Mutating a minibinder against CheW

The surface that this binder covered on CheW, a bacterial chemotaxis protein, was made largely of strands and their neighbouring loops. All structures and binding outcomes here came from computation, and nothing was measured.

Target: MPHEEQNLYVQAQVGGEMIGFPVGAVREIIHVPPISRIPRAPRWLRGAAALRGQTIPIVCLRERFGMEPVQPSPQMRIVVAEVYGQAVGFLVDSVYTVHRFTESDIEPPAALLLNEQNSYVQAIGHDGEKLVLLLNPNHLLEKKQIEKLNHLQSSSQ

Starting binder: GSEEYLAAVAALRERYAGAVPVGGDQAIFLIGLRQHYRRNGLDTSEVDRRLEEANESFRRQGAPPLTMEEIERLGELLEAYQAERRAAREAARQ

The predicted pose of the binder on its target:
Amino acid sequence: MPHEEQNLYVQAQVGGEMIGFPVGAVREIIHVPPISRIPRAPRWLRGAAALRGQTIPIVCLRERFGMEPVQPSPQMRIVVAEVYGQAVGFLVDSVYTVHRFTESDIEPPAALLLNEQNSYVQAIGHDGEKLVLLLNPNHLLEKKQIEKLNHLQSSSQ
Amino acid sequence: GSEEYLAAVAALRERYAGAVPVGGDQAIFLIGLRQHYRRNGLDTSEVDRRLEEANESFRRQGAPPLTMEEIERLGELLEAYQAERRAAREAARQ
């Protein structure tokens, strides 16, 4: 891949934050389907949804980031991303376009983002006056959580 | 410019508002990816296949598919939009 491609992100809004998913991790962007709740799951695991006959887990990013939940909105989307080789849906408030951040537009995360709850932010991108939290999706969930979600997906067979 | 791109995005979202699972945002994502691949001389055949998959889904649901003309136009509008934003950022640094 050319040097510039590794700085491509899909931008999305989650509460007061603009975030970016690396393009290489994004499989697709879908409308929010009916979501079946998973009993005794963490609050941020909204549930599971059918996608072309496969069941994928749905993570609510507002709750994953410790924000207050909101009522559903027609602008909400699910970003289906690859996390440790598995499809995981991320519920976001809205999605924007693919954006390329040059090296001069990227800086390391601020010190206040250096706790375990913010480890998924790998960089801060500048898009005009806006700050965009550039994510590593593999840091949004632990490998053991993915193993649990993989069992949920395989049980839908 | 930027207004033209944003208007095209809004139109695509409206056109496919009733489509499932994918709608206008999937199309916008793939068109953006396609434009970046073209700009860098990369093969777009896999992205084109994914756009055709989206179009097949749109057709099955009674929505008009995207034409190649529309795909290329939106890609050009996106490129102009992003060039404007880069130029504004460069100017602010000076």

The binder's second helix lay across a hydrophobic patch formed by the target's Leu8, Val10, Val23, Ile29 and Val98, while its fourth reached the acidic Asp105 and Asp127. Each variant was built on the best design so far, called the reference.

1. We begin with Y37K, L78E and R85E, a variant predicted to bind far more weakly than the starting design. The binder's Tyr37 had rested on the target's Glu5, Leu78 on Thr97, and Arg85 had formed a salt bridge with Asp127. No reliable pose remained. Placing glutamate opposite aspartate may have caused repulsion, but any of the mutations could have been responsible.

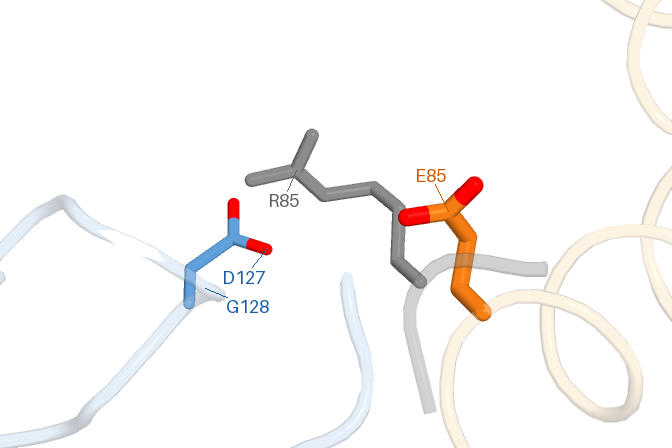
R85E beside the target's Asp127 and Gly128, with the old side chain gray, the new one orange and target residues blue. These views use one predicted model apiece and draw its polar contacts as dashes; some don't hold up in repeat predictions, and the text doesn't count them.

2. A17M, V22A and R89M, applied together, yielded a much looser predicted binder. The binder's loop residues Ala17 and Val22 had only grazed the target, whereas Arg89, in helix 4, had paired with its Asp105 and Asp127. Uncharged methionine cannot form salt bridges, which makes R89M a suspect, although the variant had no dependable pose to inspect.

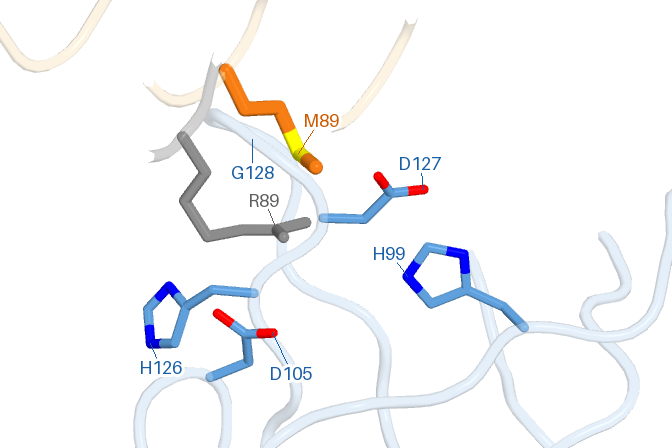
R89M near the target's Asp105, His126 and Asp127.

3. Between the reference and the V20F, V22P, L78F variant, the better predicted binder was the variant. In the binder's loop, Phe20 still only brushed the target's His31, and Pro22 brushed Ile29. In helix 4, Phe78 lay on the target's Val98, where leucine had met Thr97, and the binder's Glu79 gained a salt bridge to Arg100. Better hydrophobic packing or a stiffer loop may have helped, but we cannot apportion the credit. All three mutations were carried forward.

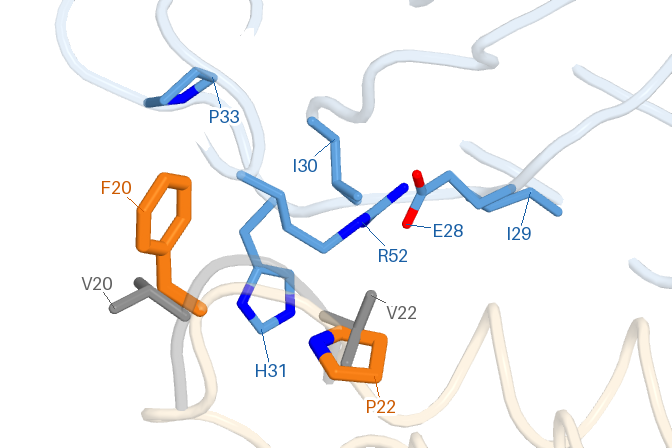
V22P and V20F beside the target's Ile29, His31 and Pro33.

4. With Y5F, predicted binding weakened sharply. Tyr5, in the binder's first helix, had packed against the target's Thr97 and hydrogen-bonded to it, and the variant could not be placed with confidence. Phenylalanine keeps the ring and lacks only the hydroxyl, so that hydrogen bond probably mattered.

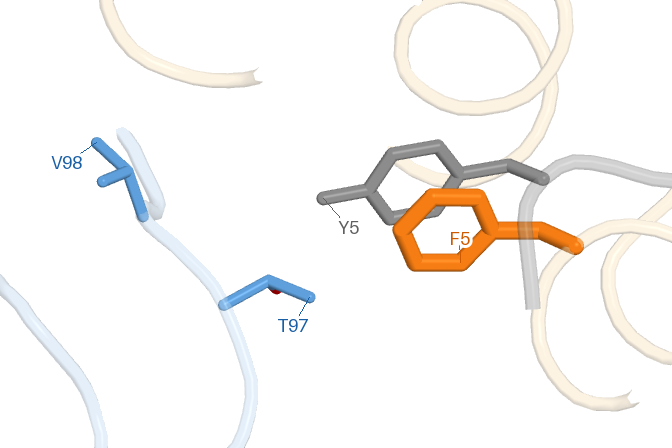
Y5F beside the target's Thr97 and Val98.

5. Next came S57D, predicted to bind more strongly than the reference. Ser57, in the binder's third helix, had made no lasting contact, while aspartate formed a salt bridge with the target's Arg52. An idle position had acquired a complementary charge, the likely source of the gain, and we kept it.

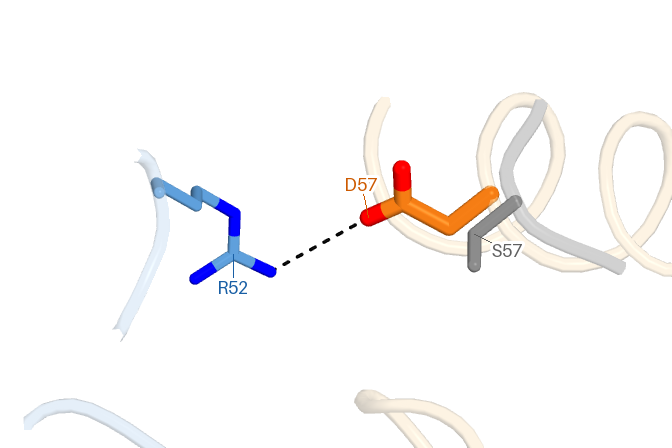
S57D beside the target's Arg52.

6. Q82R gave a far looser binder in the prediction. Gln82, in the binder's fourth helix, had hydrogen-bonded to the backbone of the target's Val98 and Arg100, and no trustworthy pose survived its replacement. A glutamine amide can both donate and accept hydrogen bonds. Arginine only donates, and its length and charge may also have suited this spot poorly.

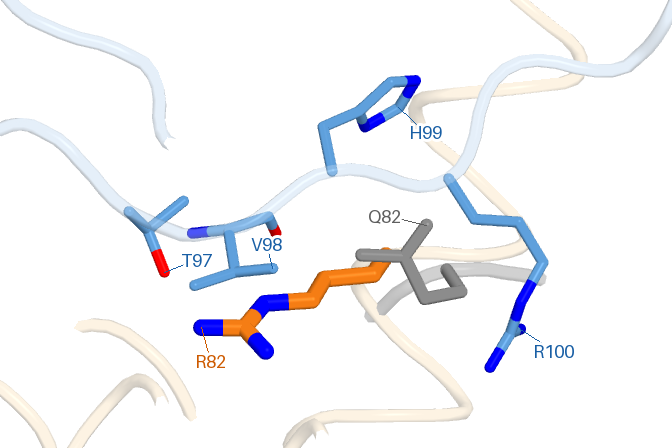
Q82R laid onto the earlier design's pose, near the target's Val98, His99 and Arg100.

7. Of the reference and the E79F variant, the prediction strongly preferred the reference. The binder's Glu79 had paired with the target's Arg100, but phenylalanine found no steady partner. Some new packing appeared elsewhere, while the binder's Tyr5 lost its hydrogen bond to Thr97. Removing the salt bridge seems to have unsettled the wider interface.

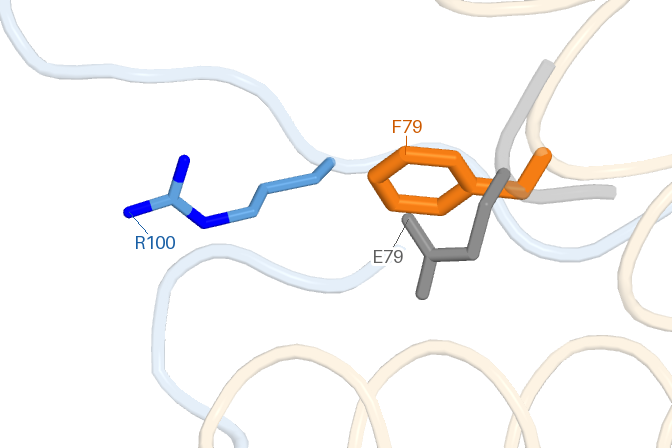
E79F beside the target's Arg100.

8. When R13Q, L42E and R85Q were applied, expected binding fell steeply. The binder's Arg13 had bonded to the backbone of the target's Val95 and Tyr96, and Arg85 to Asp127, yet neither glutamine held a contact. Glu42, replacing a loop leucine then without a stable partner, hydrogen-bonded to the target's His3 but sat near the like-charged Glu4. Lost anchors and repulsion may each have contributed.

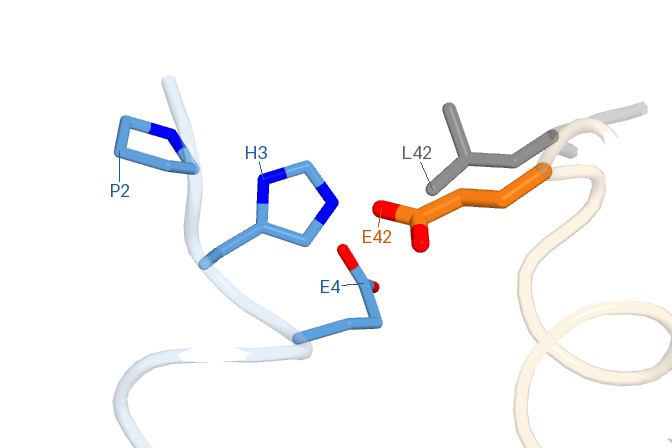
L42E beside the target's Pro2, His3 and Glu4.

9. We then evaluated L6V, which was predicted to bind more weakly than the reference. Leu6, in the binder's first helix, had lightly touched the target's Tyr96, and the shorter valine lost that touch. So faint a contact explains little, though valine's poorer fit to helices may have played a part.

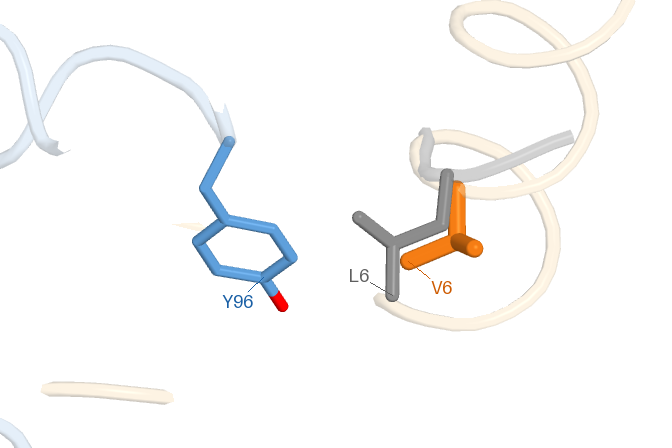
L6V near the target's Tyr96.

10. G23M, D57W and Y81L together yielded a much weaker computed binder, with no credible pose. The binder's Gly23 had skimmed the target's Ile29 and His31, Asp57 had paired with Arg52, and Tyr81 had packed on Thr97. Crowding the loop, removing the charge and losing the aromatic ring were all possible causes.

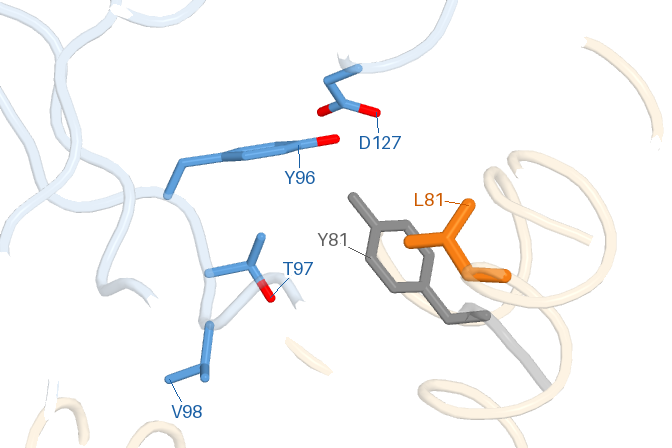
Y81L near the target's Tyr96, Thr97 and Val98.

11. Between the reference and F78T, the better predicted binder was the reference, by a wide margin. The binder's Phe78 had covered the target's Val98, and with threonine the pose became uncertain. Leucine had been tolerated here, and glutamate had appeared in a much weaker variant, suggesting a need for a sizeable hydrophobic side chain.

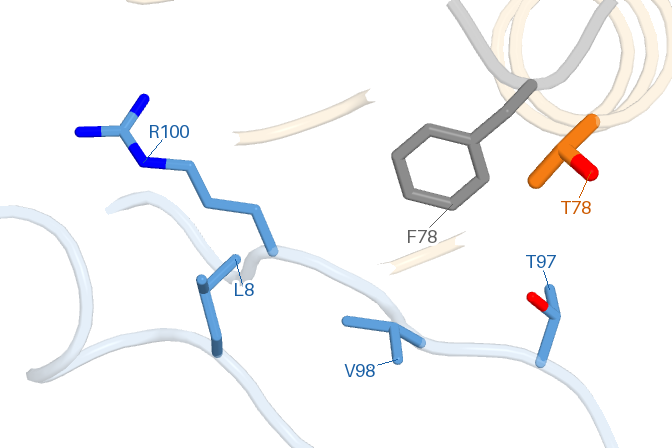
F78T near the target's Leu8, Thr97 and Val98.

12. With L33G, modelled binding dropped heavily and no convincing pose emerged. Leu33, in the binder's second helix, had sat against the target's Val23. Glycine has no side chain to cover that nonpolar surface and tends to destabilize helices, so it probably cost both packing and structure.

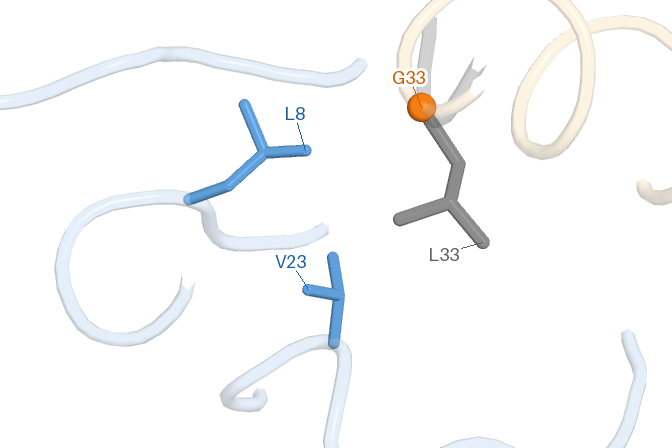
L33G laid onto the earlier design's pose, near the target's Leu8 and Val23.

13. The variant with F29V, N40Y and Q82H was predicted to bind far more weakly than the reference. The binder's Phe29 had spanned the target's Val10, Val23, Val26 and Ile29, whereas valine reached just Val10 and Val98. Tyr40 packed on the target's Glu4, as asparagine had, and His82 kept the backbone bond to Arg100 but lost that to Val98. An underfilled hydrophobic patch is a plausible explanation, though F29V was never tested alone.

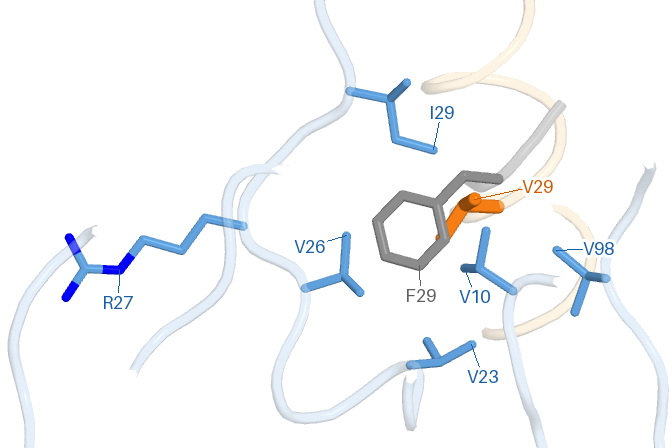
F29V among the target's Val10, Val23, Val26, Ile29 and Val98.

14. D25P, Q26R and L33R, all in helix 2, produced a far looser predicted binder that could not be posed reliably. The binder's Asp25 had paired with the target's Arg77, Gln26 had bonded to the backbone of Ile29, and Leu33 had packed on Val23. Proline cannot supply that charge, and arginine suits a nonpolar patch poorly, but the individual effects remained unresolved.

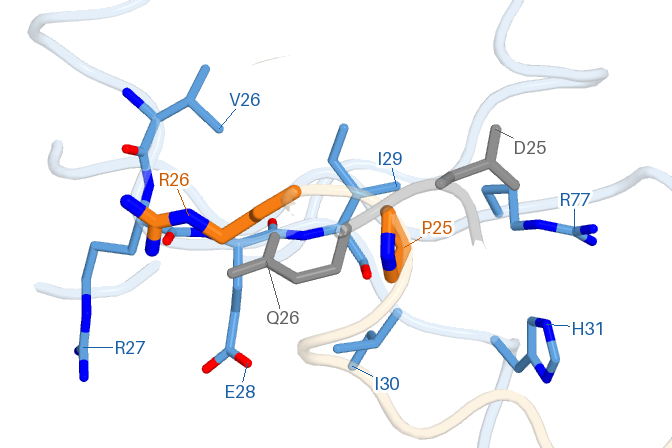
D25P and Q26R laid onto the earlier design's pose, near the target's Glu28, Ile29 and Arg77.

15. Of the reference and G18K, the variant was the stronger predicted binder, and it was kept. Neither glycine nor lysine at this loop position held a contact with the target. Elsewhere, the binder's Arg50 gained a hydrogen bond to the backbone of the target's Val26, while His36 lost touch with Arg100. These contacts do not clearly explain the gain.

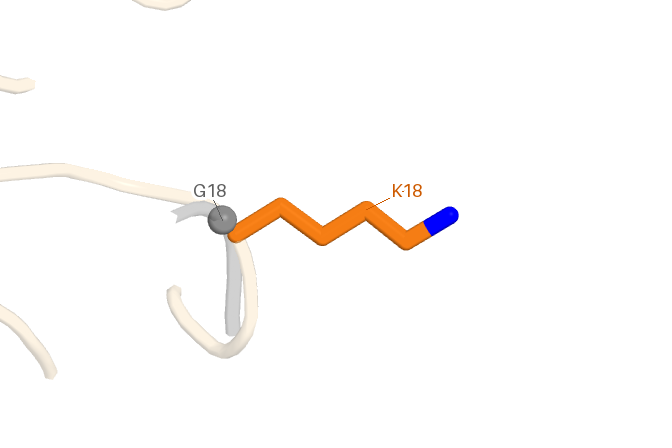
G18K, with no target residue close enough to be drawn.

The best design overall carried G18K, V20F, V22P, S57D and L78F. It had a confidently modelled interface and was predicted to bind far better than the start.

Final binder: GSEEYLAAVAALRERYAKAFPPGGDQAIFLIGLRQHYRRNGLDTSEVDRRLEEANEDFRRQGAPPLTMEEIERLGELFEAYQAERRAAREAARQ

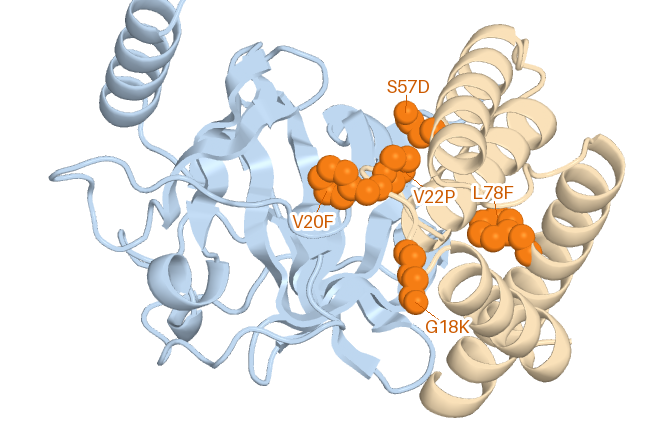
The final complex, with the target pale blue, the binder pale orange and side chains that differ from the start as orange spheres.

So what did the predictions favor against CheW? They favored large hydrophobic side chains at binder positions 29, 33 and 78, covering the target's Val10, Val23, Ile29 and Val98. They favored hydrogen bonds from the binder's Tyr5 to the target's Thr97, and from Gln82 and Arg13 to the backbone between Val95 and Arg100. Around these, they favored matched charges: binder acids at 25, 57 and 79 facing the target's Arg77, Arg52 and Arg100, and binder arginines at 85 and 89 facing Asp127 and Asp105.

The evidence was firmest at positions 5, 33, 57, 78, 79 and 82, which were each mutated alone. The predictions argued against shrinking the hydrophobic anchors, dropping the Tyr5 hydroxyl, putting arginine at 82, or removing a charge that had a partner on the target.